# Nanobody mutations against a DUF721 domain

The target was a DUF721 domain-containing protein from the Bacteroidota/Chlorobiota group.

Target sequence: MKTSSPKPFSSILETVIQNLGIGGKLKKAEAMDKWAEVVGEQIGRVTAPVRIEGETLVVHVTSSAWRNELVFLKKELITKVNNSVGQEIIKEIIFR

Starting nanobody, numbered sequentially along the chain: EVQLVESGGGLVEAGGSLRLSCVASGLTLSLSSIAWFRQVPGQEREFVSHIGLTADRIYYADSVKGRFTISRDNAKNAMYLQMNELKPDDTAVYYCAASRYVVISVRSPSEYDFWGQGTQVTVSS

The two are predicted to dock like this:
């Protein structure tokens, strides 16, 4: 006979998996996938997102001249990235 | 479809003031790079001012610095250019321009994808 009271173990496990931040990892992956769309072709051709560590997005830049230019644009780029996924997932960008 | 519509131009005596408006549809100006350019017939478009996504990204042409102020009203999805101490040399068609992206070369017309039809400003002596 089915009892209605306790949650099944698989439901508790699913909740624990979600609480480990898998949803946050999905938003970070979405942001990196959308990078070129968000920054446009000019910036997109000279950059590639590498990873997000904590709240820092690491971006590879093809030349030091572009890296120096992009450093001055960090705040605007952070605004565009966070808007693209609907939440503030990054607070810093490192250009390498 | 993105549309930018300028208004507020007209005839004004030297030393006077005008306020230009640019209202956007199909584009969220608070997430856009926005600029004013002006053009005298027979000349290339001249950069006037730019406002970026953050407050530290506001620029002016030297010829208008101290007299013109660019601003944005996110609630109305509008951009403004307050023009004070107008001179006959300010006579031109003024264009609102925008880009969905962060603009690197703010003074270059080629960085902006969307343009209004322009509004005439005429400053008499």
């Amino acid at each position: 006979m089915k009892t209605s009271s306790p949650k099944p173990f698989s439901s508790i496990l699913e909740t624990v998996i979600q609480n480990l931040g898998i949803g946050g990892k999905l938003k970070k992956a979405e942001a990196m996938d959308k990078w070129a769309e968000v920054v446009g072709e000019q910036i997109g051709r000279v950059t590639a997102p590498v990873r997000i560590e904590g709240e820092t997005l690491v971006v590879h830049v093809t030349s030091s001249a572009w890296r120096n230019e992009l450093v001055f644009l960090k705040k605007e780029l952070i605004t565009k990235v966070n808007n693209s996924v609907g939440q503030e997932i990054i607070k810093e960008i490192i250009f390498r | 479809e993105v549309q930018l519509v300028e208004s507020g131009g007209g005839l004004v005596e030297a030393g006077g003031s005008l306020r230009l408006s640019c209202v956007a549809s199909g584009l969220t100006l608070s997430l856009s790079s926005i600029a004013w350019f002006r053009q005298v017939p027979g000349q290339e478009r001249e950069f006037v001012s730019h406002i970026g996504l953050t407050a530290d990204r506001i620029y002016y042409a030297d010829s208008v610095k101290g007299r013109f102020t660019i601003s944005r009203d996110n609630a109305k999805n509008a951009m403004y250019l307050q023009m004070n101490e107008l001179k006959p040399d300010d006579t031109a068609v003024y264009y609102c321009a925008a880009s969905r992206y962060v603009v690197i070369s703010v003074r270059s017309p080629s960085e902006y994808d969307f343009w209004g039809q322009g509004t005439q400003v005429t400053v008499s002596s």

All structures and binding effects here were computed and, however plausible, remain unmeasured predictions.

## The three loops and the target's Glu76 helix

In round 1, Thr54Trp/Ile104Asn ranked far lower than the starting design, which remained the incumbent. Thr54 in CDR2 had rested against target Lys75 and Glu76, and Ile104 in CDR3 against target Gln42, Ile43 and Trp66. The variant could not be placed reliably. A bulky indole may have crowded the first site, or a polar amide may have suited the largely hydrophobic second site poorly.

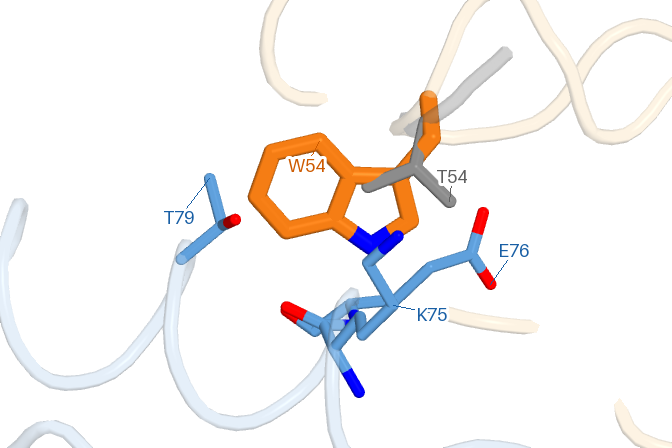
Thr54Trp, overlaid on the earlier design's pose near target Lys75, Glu76 and Thr79, with the old side chain gray, the new one orange and target residues blue. Throughout, dashed lines are the polar contacts of just the one model drawn; the text goes by what most predictions agree on, which may be fewer bonds.

Round 2, Leu31Asn/Ser105Arg/Arg107Ser, outperformed the starting design in silico and became the incumbent. In CDR1, Asn31 kept leucine's backbone hydrogen bond to target Lys80 and its contact with target Asn83, and added a hydrogen bond to that asparagine. In CDR3, Arg105 formed a salt bridge with target Glu69 where serine had made no lasting contact. Position 107 had no stable partner either way. Both new polar interactions were plausible contributors, but neither was tested alone.

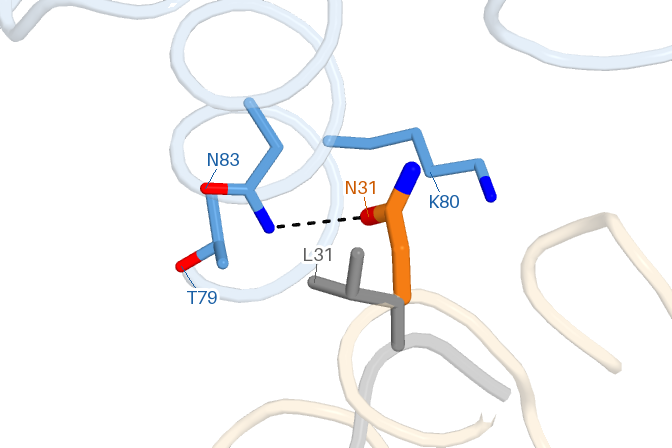
Leu31Asn beside target Thr79, Lys80 and Asn83.

Ser33Val/Leu53Phe, in round 3, was predicted to be very harmful. Position 33 in CDR1 only grazed target Glu76, before and after. In CDR2, Phe53 retained leucine's backbone hydrogen bond to Glu76 and its contacts with target Glu76, Thr79 and Lys80. The one loss was between binder Arg57 and target Leu73, which hardly explained so large a drop.

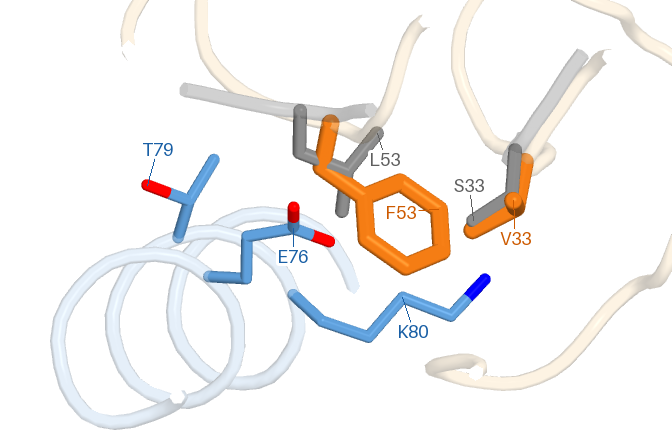
Leu53Phe and Ser33Val with target Glu76, Thr79 and Lys80.

Round 4 introduced Thr54Tyr/Arg57Tyr, a much poorer predicted binder. In the incumbent's CDR2, Arg57 lay against target Leu73 and Glu76 and formed a salt bridge with the glutamate, while Thr54 met target Lys75 and Glu76. No trustworthy complex emerged for the variant. Tyrosine could not supply arginine's charge, and two new rings may have been too much bulk here.

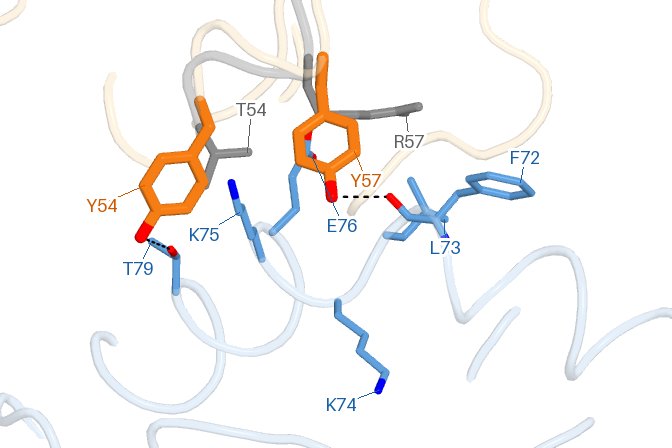
Arg57Tyr and Thr54Tyr along target Phe72, Leu73, Lys75 and Glu76.

Leu53Tyr/Tyr101Arg/Glu111Val underperformed badly in silico in round 5, and its binding geometry was uncertain. It altered Leu53's fit against target Glu76, Thr79 and Lys80, and removed the CDR3 ring that had covered target Val39 and Gly40. Glu111 had only brushed target Gln42. A flexible, charged arginine was probably a poor substitute for a flat ring on that nonpolar surface, although a second aromatic at 53 was also suspect.

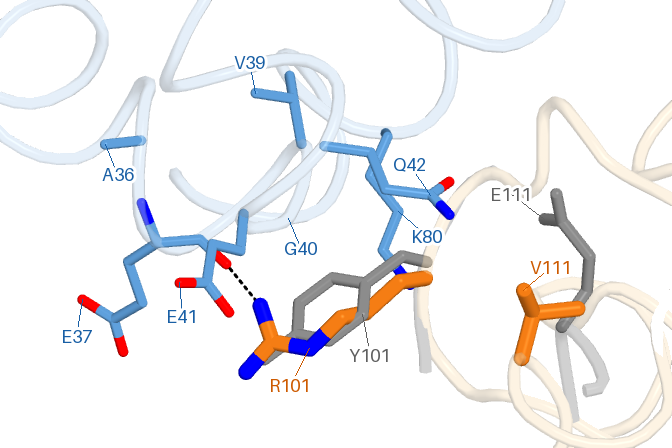
Tyr101Arg and Glu111Val near target Val39, Gly40, Glu41 and Gln42.

## CDR3 and its neighbours

In round 6, Asn31Val/Val102Glu/Ile104Val ranked far below the incumbent. Val102 in CDR3 had nestled among target Leu73, Glu76 and Leu77, so glutamate would have put a negative charge beside two leucines and another acid. Val31 also lacked the amide for hydrogen bonding to target Asn83, and Val104 offered less surface to target Ile43 and Trp66. Without a dependable model of the complex, the misplaced charge was only the likeliest cause.

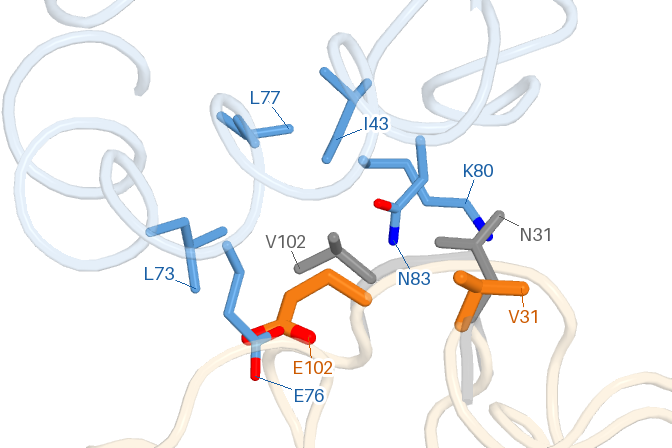
Val102Glu and Asn31Val, overlaid on the earlier design's pose, with target Leu73, Glu76, Leu77, Lys80 and Asn83.

Round 7's Tyr101Phe/Ile104Leu/Arg105Asp was predicted to be harmless, ranking about level with the incumbent, which stayed. Phe101 still covered target Val39 and Gly40 and also reached Val38. Leu104 kept target Trp66 but traded Gln42 and Ile43 for Leu73. Asp105 gave up the salt bridge to target Glu69. Unless gains and losses cancelled, neither that bridge nor the tyrosine hydroxyl mattered much.

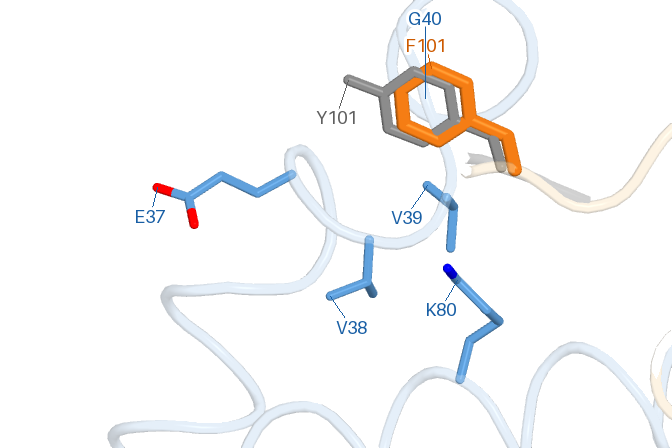
Tyr101Phe against target Val38, Val39 and Gly40.

Arg57Ile/Tyr101Phe/Val102Ile made a poorer predicted binder in round 8. Ile57 still touched target Glu76 but lost the salt bridge and the contact with target Leu73. Phe101 kept the ring's usual contacts, Ile102 extended valine's reach to target Ile43 and Lys80, and binder Asp56 gained a salt bridge with target Lys75. Since Phe101 had seemed tolerated, losing Arg57 or crowding position 102 looked more likely to be responsible.

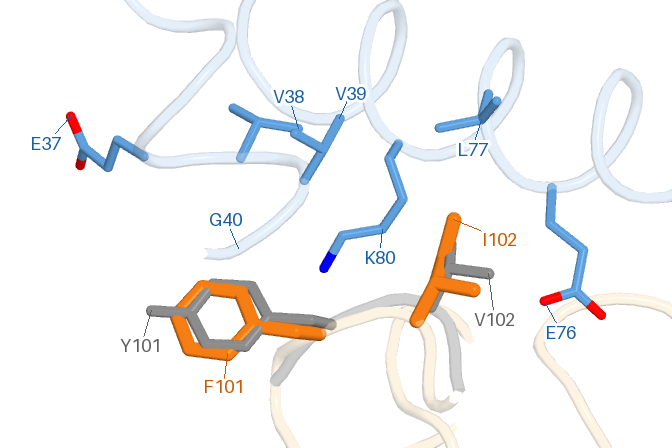
Val102Ile and Tyr101Phe with target Val39, Gly40, Glu76, Leu77 and Lys80.

Round 9, Arg105Asn/Glu111Ser, ranked higher and took over as the incumbent. Neither new CDR3 residue held a stable contact: the salt bridge to target Glu69 disappeared, as did the faint touch on target Gln42. The contacts did not explain the gain, but the bridge again appeared dispensable.

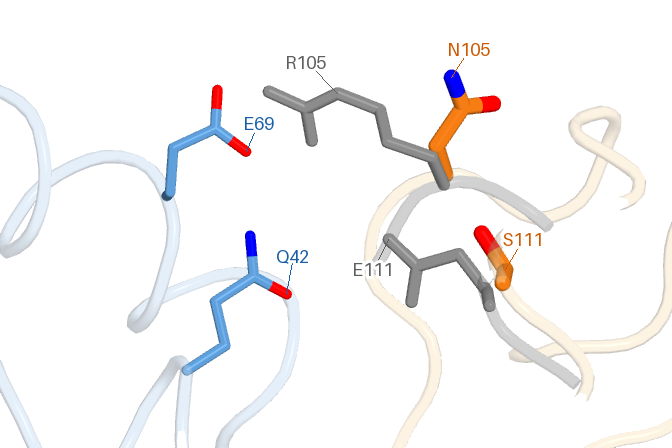
Arg105Asn and Glu111Ser, shown with target Gln42 and Glu69.

Gly52Ala/Leu53Ile/Val102Thr was predicted to be strongly harmful in round 10, and the nanobody's placement became unreliable. Gly52 in CDR2 had skimmed target Glu76, perhaps leaving little room for a methyl group, and isoleucine moved the branch of residue 53 next to the backbone. Threonine kept valine's shape but would have brought a hydroxyl toward target Leu73 and Leu77. Any of the three could have disturbed the fit.

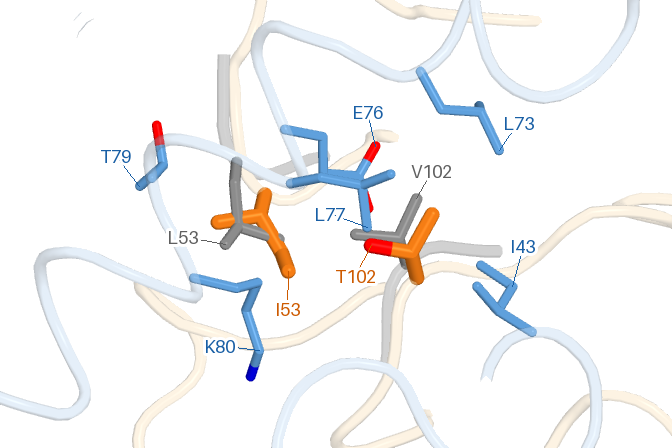
Val102Thr and Leu53Ile among target Leu73, Glu76, Leu77, Thr79 and Lys80.

## Around target Glu76 and Val39

In round 11, Ser33Gln/Leu53Val underperformed in silico. Gln33 turned a marginal contact with target Glu76 into a hydrogen bond, and Val53 kept leucine's partners. Binder Asn31 gained hydrogen bonds to target Ser84 and the Lys80 backbone, and Thr54 gained one from its backbone to Glu76. However, binder Thr54 and Val102 lost their close packing with Glu76, and Arg57 lost its salt bridge. The added hydrogen bonds apparently did not repay the disruption around that glutamate.

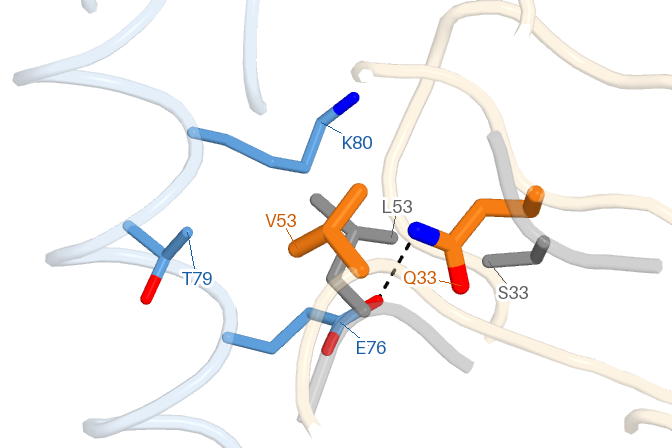
Leu53Val and Ser33Gln beside target Glu76, Thr79 and Lys80.

Tyr101Ser/Val103Phe ranked much lower in round 12 and yielded no credible binding arrangement. Serine was too small to replace the ring over target Val39 and Gly40. Val103 in CDR3 had made only slight contact with target Leu73, but that did not guarantee room for phenylalanine.

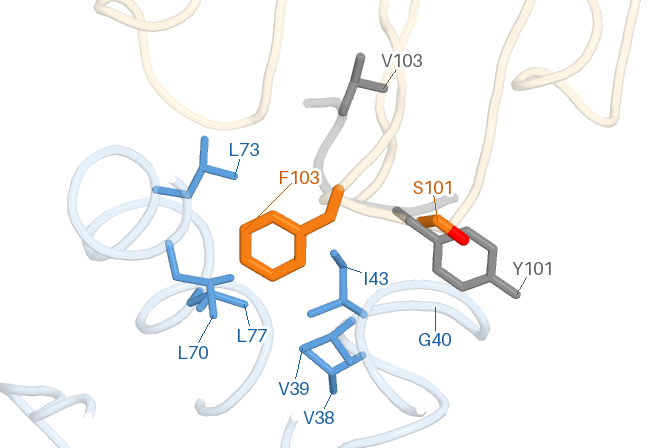
Val103Phe and Tyr101Ser near target Val39, Gly40, Ile43, Leu73 and Leu77.

Round 13 tested Arg57Lys/Tyr101Gln, which was a far poorer predicted binder. Despite keeping the positive charge, Lys57 left target Glu76 to lie against target Phe72 and hydrogen bond to its backbone. Gln101 still met target Val39 and Gly40, but with a polar amide in place of a broad ring. The result suggested that matching a residue's charge or its neighbours was not enough.

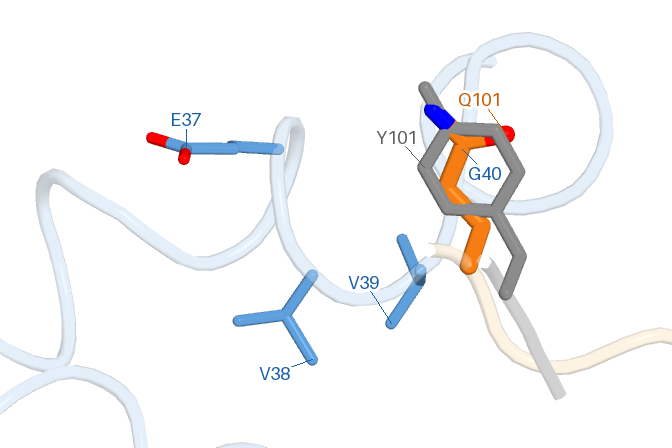
Tyr101Gln beside target Glu37, Val38, Val39 and Gly40.

Ala55Asp/Val106Pro, in round 14, was predicted to be helpful and became the incumbent. Neither position 55 in CDR2 nor 106 in CDR3 had a persistent target contact, before or after. Proline may have steadied its loop, and aspartate may have suited the exposed CDR2 turn, but the contacts offered no explanation.

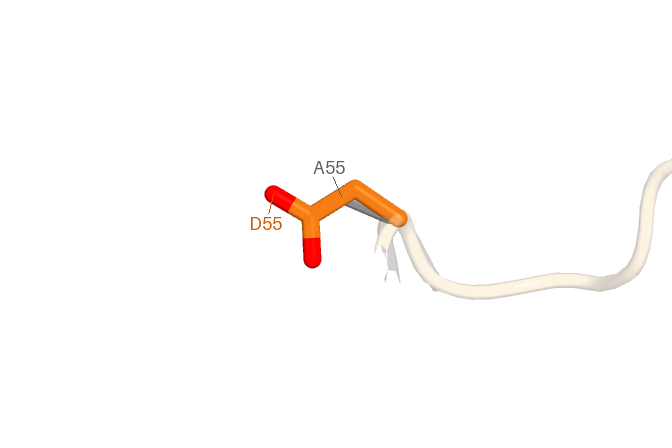
Ala55Asp, with no target residue close enough to be drawn.

Round 15's Arg57Glu/Arg100Glu underperformed heavily in silico. Glu57 replaced the salt bridge to target Glu76 with a like charge close by, and no longer met target Leu73. In CDR3, Glu100 preserved the backbone hydrogen bond to target Lys80. Binder Leu53 lost its packing against Glu76, while Thr54 gained hydrogen bonds to it and Asp56 paired with target Lys75. Repulsion at 57 was the most evident liability, though the reversal at 100 could have contributed.

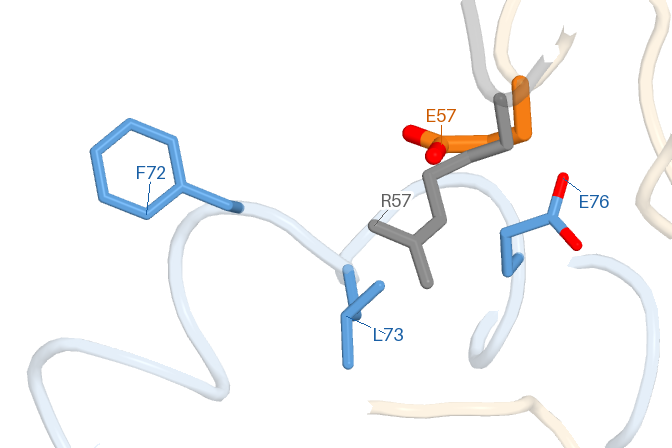
Arg57Glu next to target Phe72, Leu73 and Glu76.

## The CDR1 and CDR2 edges

Asn31Leu/Ser107Arg/Ser111Asp ranked far lower in round 16. Leu31 kept the backbone hydrogen bond to target Lys80 and still touched target Asn83, but lost the hydrogen bond to Asn83 and the packing against Lys80. Arg107 found no stable partner, and Asp111 only brushed target Gln42. This supported an amide at 31, although restoring the starting charges at 107 and 111 might also have mattered.

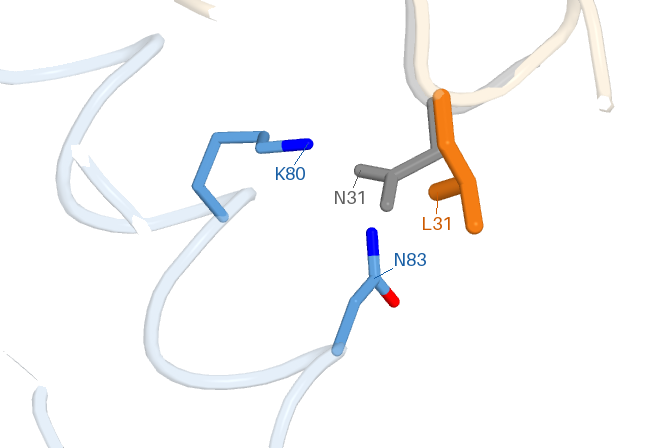
Asn31Leu with target Lys80 and Asn83.

In round 17, Asn31Leu/Val102Ser was predicted to be severely harmful, and the complex could not be modelled with confidence. Leucine again removed the amide facing target Asn83, while serine offered little nonpolar surface to target Leu73 and Leu77. Leu31 had been compatible with a defined pose in other designs, which pointed to Ser102 as the likelier source of the uncertainty.

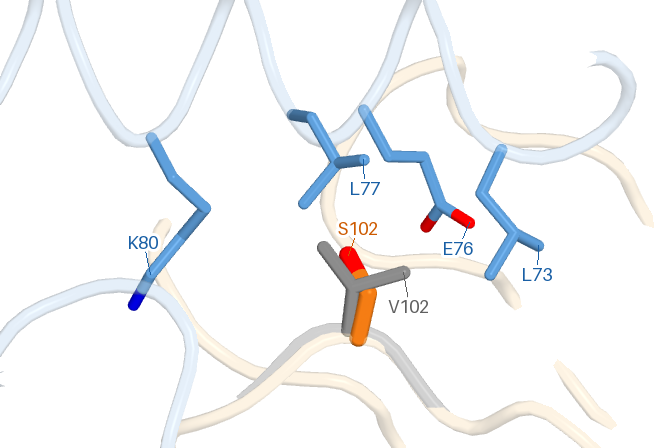
Val102Ser, overlaid on the earlier design's pose, among target Leu73, Glu76, Leu77 and Lys80.

Round 18, Thr54His/Asp56Gln/Arg57Asn, produced a much poorer predicted binder. His54 kept threonine's contacts and added hydrogen bonds to target Thr79 and the Lys75 backbone. Gln56 hydrogen bonded to Lys75, which aspartate had only grazed. Asn57 still touched target Glu76 but lost the salt bridge and the contact with target Leu73. As in round 11, extra hydrogen bonds seemed not to make up for losing that bridge.

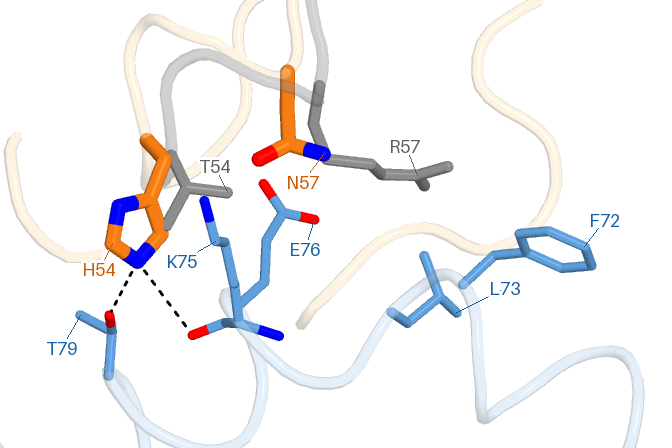
Thr54His and Arg57Asn along target Leu73, Lys75, Glu76 and Thr79.

## The whole interface

The best design was the incumbent from round 14, carrying Leu31Asn/Ala55Asp/Ser105Asn/Val106Pro/Arg107Ser/Glu111Ser. It ranked far higher than the starting nanobody, and its interface was predicted with confidence.

Final sequence: EVQLVESGGGLVEAGGSLRLSCVASGLTLSNSSIAWFRQVPGQEREFVSHIGLTDDRIYYADSVKGRFTISRDNAKNAMYLQMNELKPDDTAVYYCAASRYVVINPSSPSSYDFWGQGTQVTVSS

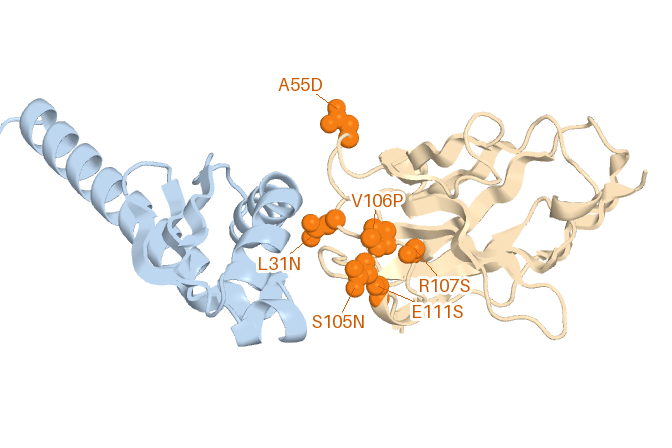
The final complex, with the target pale blue, the binder pale orange and side chains that differ from the start as orange spheres.

Because mutations always came in groups, each positional preference was an inference. The predictions favored keeping the original core around target Glu76: binder Arg57 for the salt bridge, Leu53 for packing and a backbone hydrogen bond, and a compact Thr54. Every variant that changed one of these ranked lower. In CDR3 they favored an aromatic ring at 101 over target Val39 and Gly40, a small hydrophobic valine at 102 against target Leu73 and Leu77, and isoleucine or leucine at 104 against target Trp66. Backbone hydrogen bonds from binder positions 31 and 100 held target Lys80, and asparagine at 31 added a polar match for target Asn83.

The predictions disfavored acids beside target Glu76, polar side chains at binder position 102, non-aromatic residues at 101, and rings at 53 or 54. A salt bridge to target Glu69 appeared unnecessary. The favored route was to preserve the core, match target Asn83 with an amide, and tune the loop positions that lay outside the interface.